The target is the bacterial crossover junction endodeoxyribonuclease RuvC.

Target sequence: MKSRVLGVDPGSAATGWALVTAEGNRFRVEDSGVVRTPSGERAQRLAVLFKEFSTIVERLKPECAAVESGFFGKNPKSGLSLAESRGVLLAALGLQNISVHSYSPAEVKSAIVGNGRADKQQIVYMVVRLLALSKNPPQDAADAMAIAMTHLQLRKWPGR

Starting minibinder: MKEELYKFIRNFKSPLYRRVVKEELEEFLKNPTEENVKELYKLIGSNSEEFLEKLIRTREELSQ

Predicted structure:
């Protein structure tokens, strides 16, 4: 039976998503993309994000979602904006009864490369190789793919 | 020399990373081209001088 996991990379201006399945010891991406919020007032931008992401979740019908936990950066305003976007995504998932699993950036890097401080290029290379992609996806979608694979890897080996 | 390369790979903690690096190493050993050296270097990162040196020496030995 295939595990279908929706990976989500929250962002204030762009949110990556990817539906990844495990088939034996290999992964496959079924669909992926980026939700971009237009310029404008924050409430309207969050509403666009909610509506578009909800439509995606309803179409894909994932078994669960793997969402990157927020980055608490040096700038409180950017951290707040990211948290608001992430909250909107969680609400959309919750309304459709999709269980959510959270992973930090360091956890994703450790699972994919074995180094919590891995650079961005190593992550993209691994994503392309693990999913046998023919060309590089948009960065936000690639990050979402990595998040989904992190869940698939860690869920299969709980304490083994 | 081949054994040294496999030994280096076993030190990586991620099973996913070990799998991909091993696959690339096996392609290099079957066909030790400059392109395959470059692919392994991209995967390991630019700061893996020791691994790169071992790859170059192994390629030279396999070319003889």
């Amino acid at each position: 039976m295939k595990s279908r996991v929706l990976g989500v990379d929250p962002g204030s201006a762009a949110t990556g998503w990817a539906l990844v399945t495990a088939e034996g010891n290999r992964f496959r991406v079924e669909d992926s993309g980026v939700v971009r919020t237009p310029s404008g007032e924050r409430a309207q931008r969050l509403a666009v994000l909610f509506k578009e992401f909800s439509t995606i979740v309803e179409r894909l019908k994932p078994e669960c979602a793997a969402v990157e936990s927020g980055f608490f950066g040096k700038n409180p305003k950017s951290g707040l904006s990211l948290a608001e976007s992430r909250g909107v995504l969680l609400a959309a998932l919750g309304l459709q009864n999709i269980s959510v699993h959270s992973y930090s950036p360091a956890e994703v890097k450790s699972a994919i490369v074995g180094n919590g401080r891995a650079d961005k290029q190593q992550i993209v290379y691994m994503v392309v190789r693990l999913l046998a992609l023919s060309k590089n996806p948009p960065q936000d979608a690639a990050d979402a793919m990595a998040i989904a694979m992190t869940h698939l890897q860690l869920r299969k080996w709980p304490g083994r | 020399m081949k054994e040294e390369l496999y030994k280096f790979i076993r030190n990586f903690k991620s099973p996913l990373y070990r799998r991909v690096v091993k696959e690339e190493l096996e392609e290099f050993l079957k066909n030790p081209t400059e392109e395959n050296v470059k692919e392994l270097y991209k995967l390991i990162g630019s700061n893996s001088e020791e691994f790169l040196e071992k790859l170059i020496r192994t390629r030279e030995e396999l070319s003889q």

Every structure and binding effect described here is computed, not measured.

What happens when the starting binder, the first incumbent, takes E24T+L43R in helices 2 and 3?

Result: The mutant ranks about the same, so the incumbent stays. T24 keeps a hydrogen bond to target Y125 and trades the salt bridge with target R129 for a hydrogen bond. R43 still rests against Y125 but loses target M126 and Q122. Binder E27 now pairs with R129, which may offset the losses.

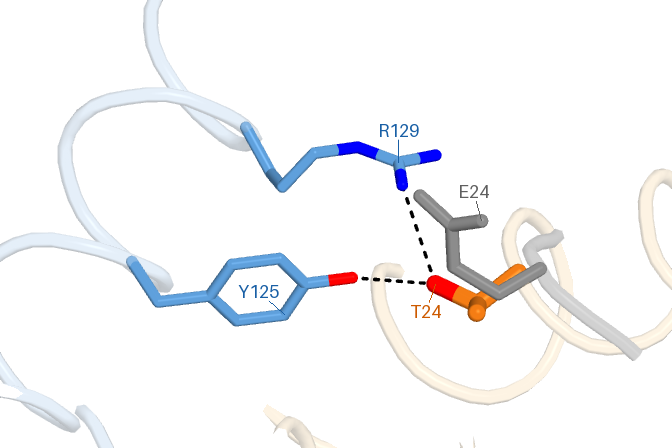
E24T beside target Y125 and R129, with the old side chain in gray, the new one in orange and target residues in blue. Each close-up shows one of several predicted models, with close polar atoms joined by dashes; some don't hold up in repeat predictions, and the text doesn't count them.

How does S14W+P15T, where a loop enters helix 2, fare?

Result: It is predicted to bind far worse. Binder S14 normally hydrogen-bonds to the backbone of target A111, while P15 only grazes target Q153. The mutant cannot be placed reliably on the target. Tryptophan may be too bulky here, or losing proline may unsettle the start of the helix.

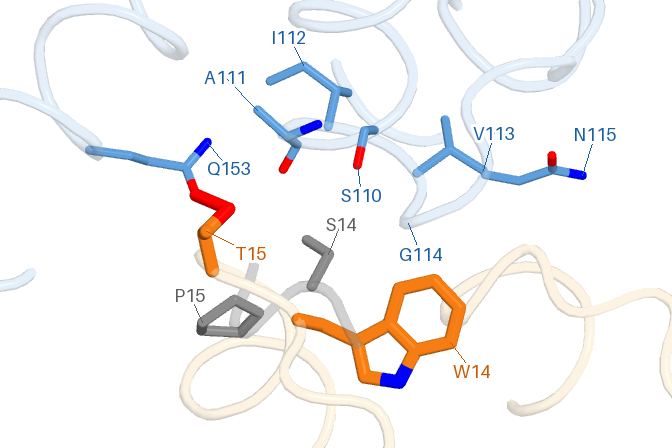
S14W+P15T with target S110 through N115 and Q153.

What does R19Q+V20D+E39I do in helices 2 and 3?

Result: The calculation strongly disfavors it and finds no trustworthy complex. In the incumbent, R19 hydrogen-bonds to the backbone of target N25, E39 to target Y125, and V20 nestles against target M126, R129 and L130. Burying aspartate in that largely greasy patch is a plausible cost, though the other mutations may contribute.

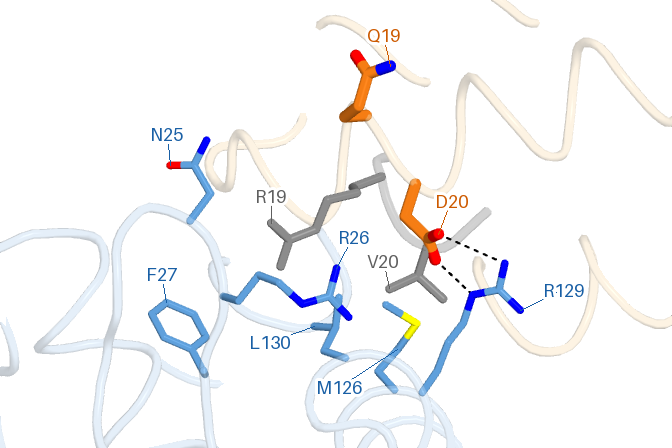
V20D and R19Q near target N25, R26, F27, M126, R129 and L130.

What about S14V+E39Y+L43S, spanning the loop and helix 3?

Result: This mutant ranks far worse, and its binding mode is uncertain. Valine lacks the hydroxyl of binder S14, which bonds to target A111, and serine offers little of the surface that binder L43 lays against target Y125 and M126. Either loss could matter, as could the larger side chain at binder position 39.

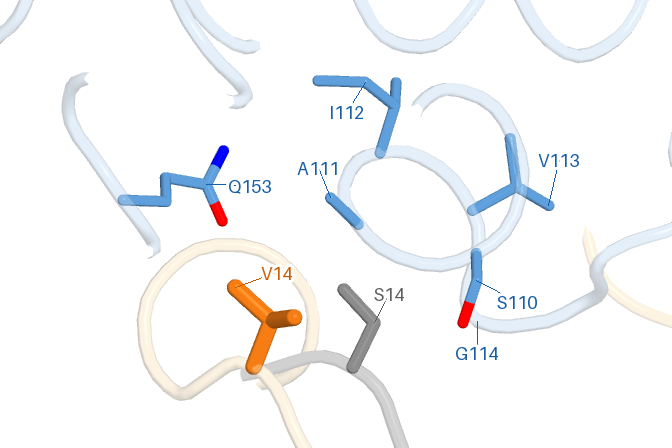
S14V beside target S110 through G114 and Q153.

How does the binder respond to K22A+E23S+I44V+T58A, spread over three helices?

Result: The set is predicted to be tolerated, but brings no gain and is dropped. Binder positions 22, 44 and 58 have little or no contact with the target. S23 gives up salt bridges to target R26 and R129, while binder S46 and N47 gain hydrogen bonds to target Q122 and N115. Those bridges seem replaceable.

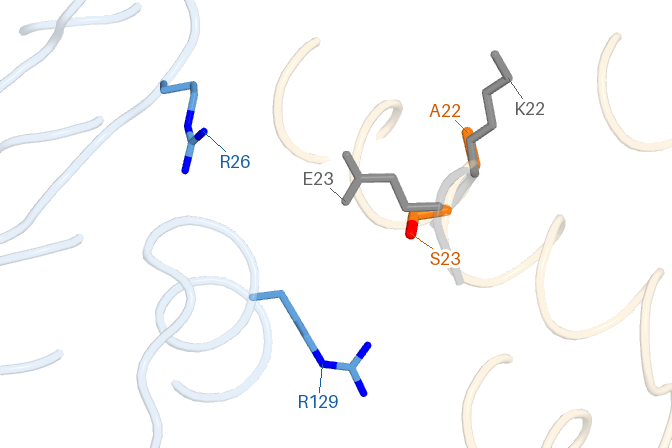
E23S and K22A with target R26 and R129.

What is the effect of E24D+K42F in helices 2 and 3?

Result: The pair is predicted to strengthen binding, and the mutant becomes the incumbent. The shorter D24 preserves the hydrogen bond to target Y125 and the salt bridge with target R129. Where K42 meets only Y125, F42 also lies against target Q121 and Q122. Broader packing and a less flexible acid could both help, but their effects are not separated.

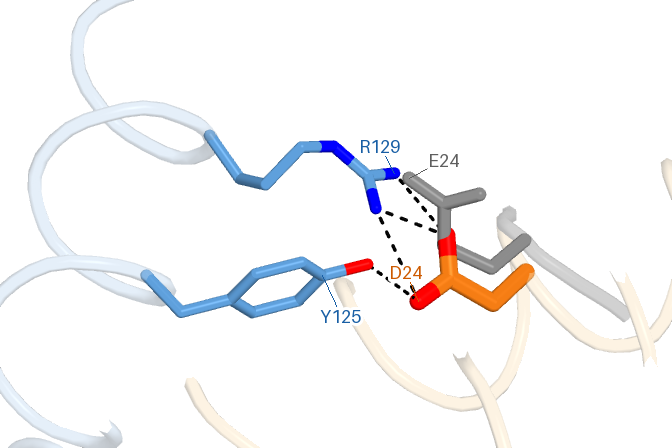
E24D with target Y125 and R129.

How does P15K+V20L+D24E+L43I compare with this incumbent?

Result: It ranks far worse, with no dependable placement. Most of these swaps look conservative, but binder V20 and L43 both sit against target M126, where extra bulk or different branching may spoil the fit. The lost proline and the return to glutamate are also possible contributors.

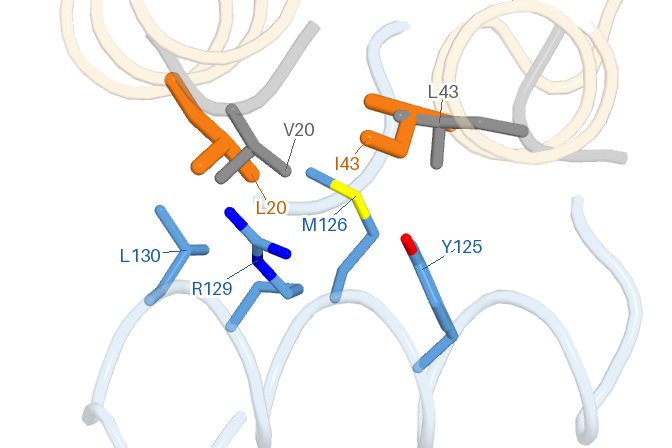
V20L and L43I near target Y125, M126, R129 and L130.

What does L16Y+Y17F do near the start of helix 2?

Result: Predicted binding is essentially unchanged, and the incumbent stands. Y16 retains leucine's contacts with target F27, L130 and Q153, adds target I112 and M149, and hydrogen-bonds to the backbones of M149 and Q153. F17 meets target V113 and M126 just as tyrosine does. Extra contacts do not automatically raise a design's rank.

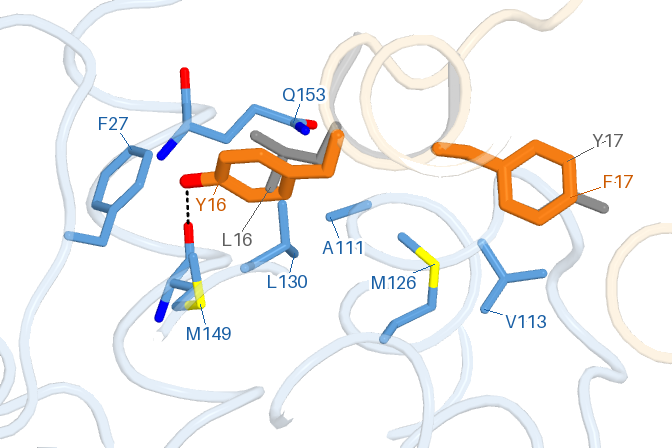
L16Y+Y17F among target F27, V113, M126, L130, M149 and Q153.

And R59Y, a single mutation in helix 4?

Result: It is favored by the calculation and carried forward. Neither arginine nor tyrosine makes lasting contact with the target from here, so the contacts do not explain the gain.

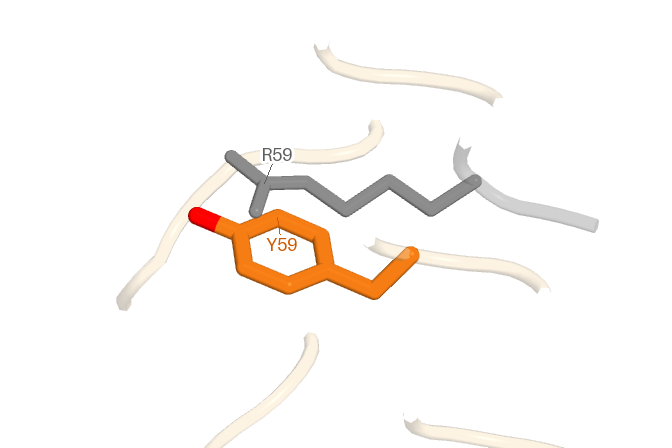
R59Y, with no target residue near enough to be drawn.

What does L16Y do by itself on this background?

Result: It ranks level with the incumbent and is not kept. The ring again reaches target I112 and M149, with hydrogen bonds to the backbones of target M149 and Q153. This pocket appears to accept tyrosine without preferring it to leucine.

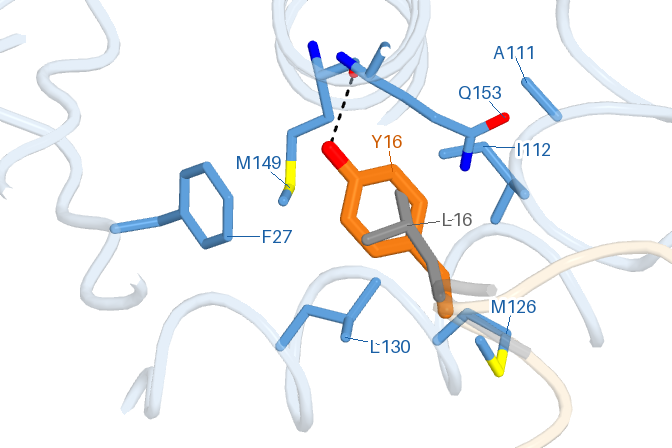
L16Y among target F27, I112, L130, M149 and Q153.

How does D24F+F42E+E49K, across helices 2 to 4, turn out?

Result: It is predicted to weaken binding. F24 leans on target Y125 and R129 but cannot make aspartate's hydrogen bond or salt bridge. E42 gains a hydrogen bond to Y125 while losing target Q121 and Q122, and binder position 49 stays off the interface. The acid and the ring do not seem interchangeable.

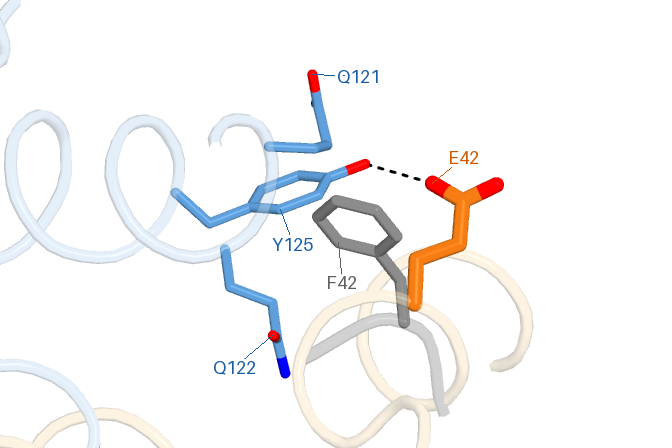
F42E with target Q121, Q122 and Y125.

What follows from Y17F+D24W, both in helix 2?

Result: The mutant ranks worse. F17 holds on to target V113 and M126, but W24 only brushes target Y125 and R129, forfeiting the polar bonds. Binder E27 replaces E23 as a partner for R129, and binder N47 loses target N115. Since Y17F is tolerated alongside L16Y, tryptophan is the likelier culprit.

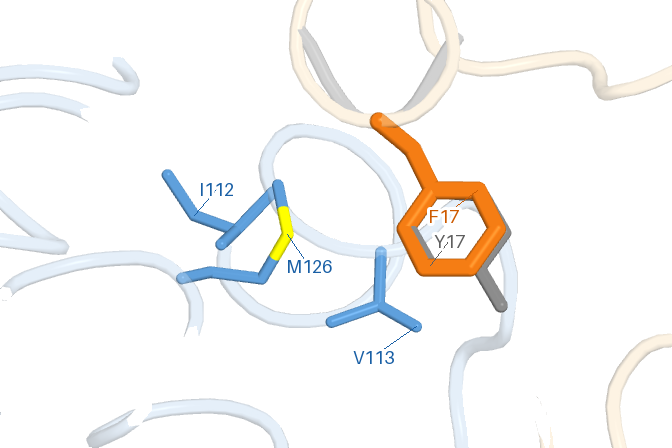
Y17F beside target I112, V113 and M126.

What about neighboring phenylalanines, L16F+Y17F?

Result: The calculation is indifferent, leaving the incumbent in place. F16 extends leucine's packing to target I112 and M149, F17 keeps the existing contacts, and binder S14 gains a hydrogen bond to the backbone of target I112. A ring at binder position 16 seems acceptable with or without a hydroxyl.

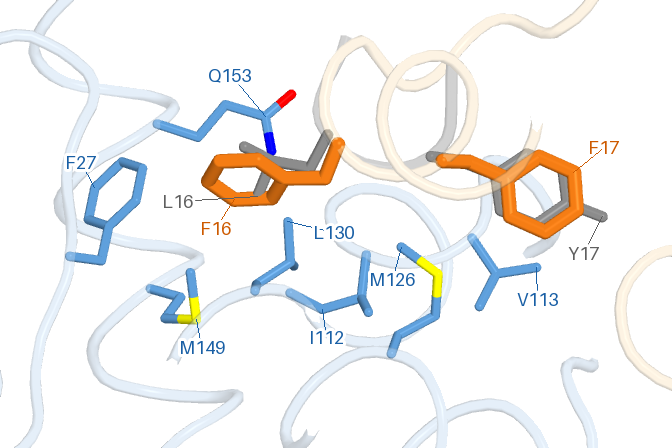
L16F+Y17F among target F27, I112, V113, M126, L130, M149 and Q153.

How does the design take R19K+D24N+L43I+N47D?

Result: The combination is predicted to be severely damaging. K19 lets go of the backbone of target N25. N24 hydrogen-bonds to target Y125 and R129 but has no charge for a salt bridge. I43 keeps its packing, yet its backbone loses the bond to target Q122, while D47 still bonds to target N115. Several modest polar losses may be adding up.

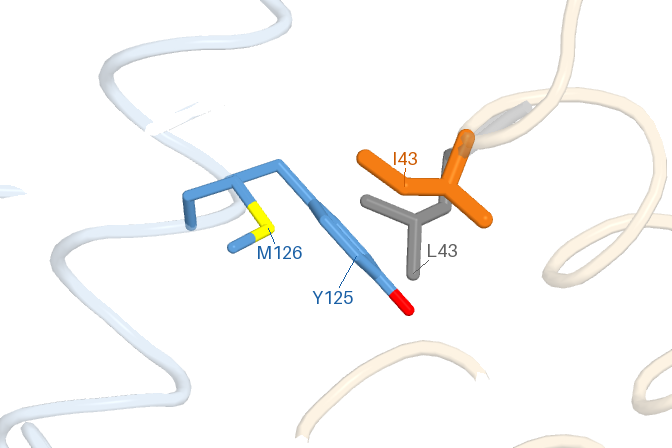
L43I with target Y125 and M126.

What about neighboring methionines, L16M+Y17M?

Result: This mutant is predicted to bind worse. M16 keeps leucine's partners and adds target A111 and I112, M17 still meets target V113 and M126, and binder S14 gains contacts too. Nothing in these contacts accounts for the decline, although flexible methionines may cost more to hold in place.

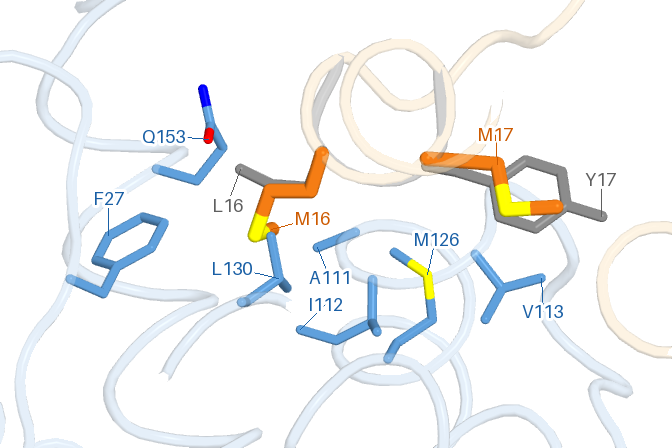
L16M+Y17M among target F27, A111, I112, V113, M126, L130 and Q153.

Where does F8I+K22A+E23S+S63G land?

Result: It ranks about even with the incumbent and is set aside. Of these binder positions, only 23 steadily engages the target, and its salt bridge to target R129 becomes a hydrogen bond. Binder S14 also picks up the backbone of target I112. Again, the charge of E23 looks dispensable.

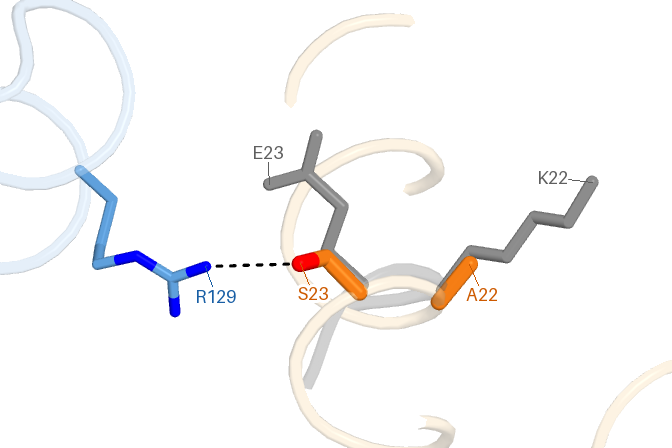
E23S and K22A with target R129.

What does L16Y+Y17F+E23M do along helix 2?

Result: It is predicted to be advantageous and takes over as incumbent. Y16 and F17 make the same contacts as in the earlier pairing. M23 just skims target R129, whose salt bridge passes to binder E27. Binder S14 gains target I112 and V113, while binder F42 loses target Q122. The aromatic pair is neutral before R59Y, so E23M may tip the balance, but it is never tested alone.

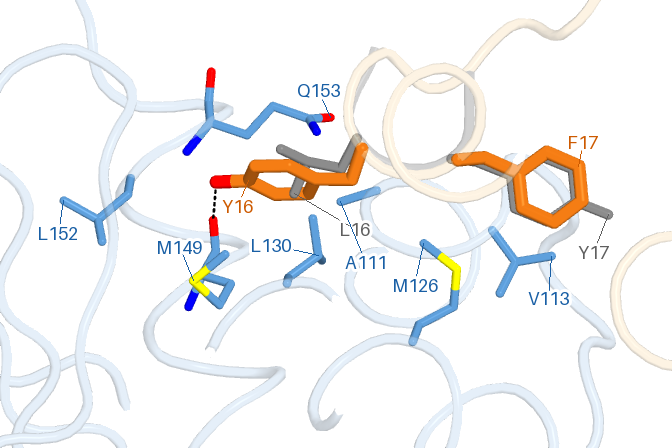
L16Y and Y17F among target V113, M126, L130, M149, L152 and Q153.

How does E34K+E39K+Y41F+I56K, in helices 3 and 4, compare?

Result: It ranks better, and all four mutations are kept. K39, like the glutamate it replaces, has only glancing contact with target Y125, and the others have no stable target partner. Binder Y16 even loses its hydrogen bond to the backbone of target Q153. The contacts leave this gain unexplained, though a more positive charge or an effect on the binder's fold could be involved.

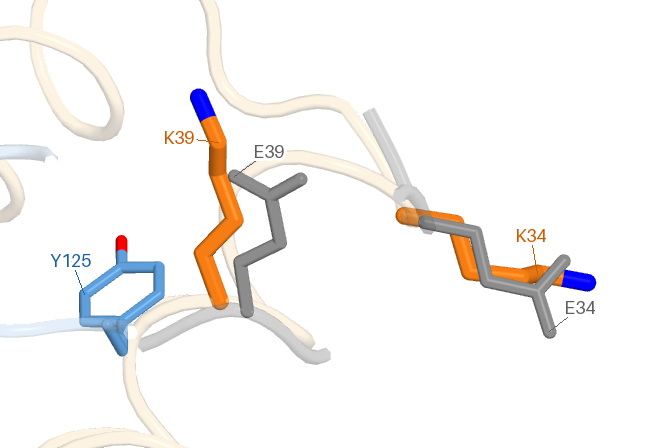
E39K and E34K with target Y125.

This incumbent is the best design overall. It carries L16Y+Y17F+E23M+E24D+E34K+E39K+Y41F+K42F+I56K+R59Y, ranks far better than the start, and has a confidently predicted interface.

Final sequence: MKEELYKFIRNFKSPYFRRVVKMDLEEFLKNPTKENVKKLFFLIGSNSEEFLEKLKRTYEELSQ

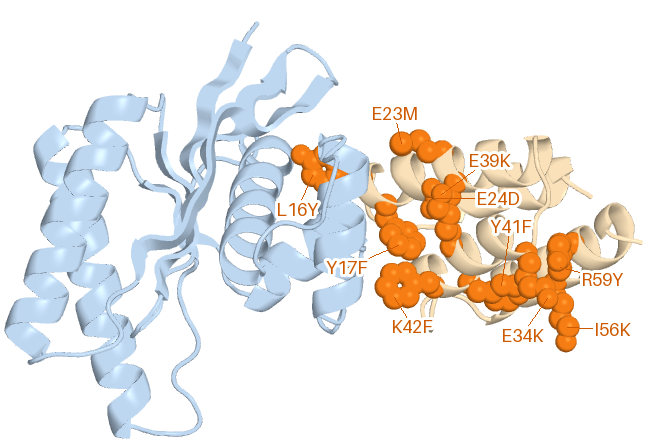
The final complex, with the target in pale blue, the binder in pale orange and side chains that differ from the start as orange spheres.

So what does RuvC want from a binder? The predictions favor a hydrophobic face on helix 2. Binder position 16 can be leucine, phenylalanine or tyrosine against target F27, L130 and Q153, with the rings also reaching I112 and M149. Position 17 suits an aromatic ring against target V113 and M126, and position 20 a compact valine against target M126, R129 and L130. From helix 3, binder F42 and L43 extend the packing over target Y125.

Around that face, the favored designs keep well-placed polar groups. Binder S14 bonds to the backbone of target A111 and I112, R19 to the backbone of target N25, and N47 to target N115. A short acid at binder position 24 serves both target Y125 and R129, with binder E27 also pairing with that arginine. Position 23 need not be charged.

The calculations disfavor mutants with rings at binder position 24, methionines at both 16 and 17, or replacements for S14, P15, R19 or V20. Serine and isoleucine at position 43 likewise appear only in poorly ranked mutants, although arginine is tolerated. All these warnings come from combined mutations, so they point to risks without proving any single substitution harmful.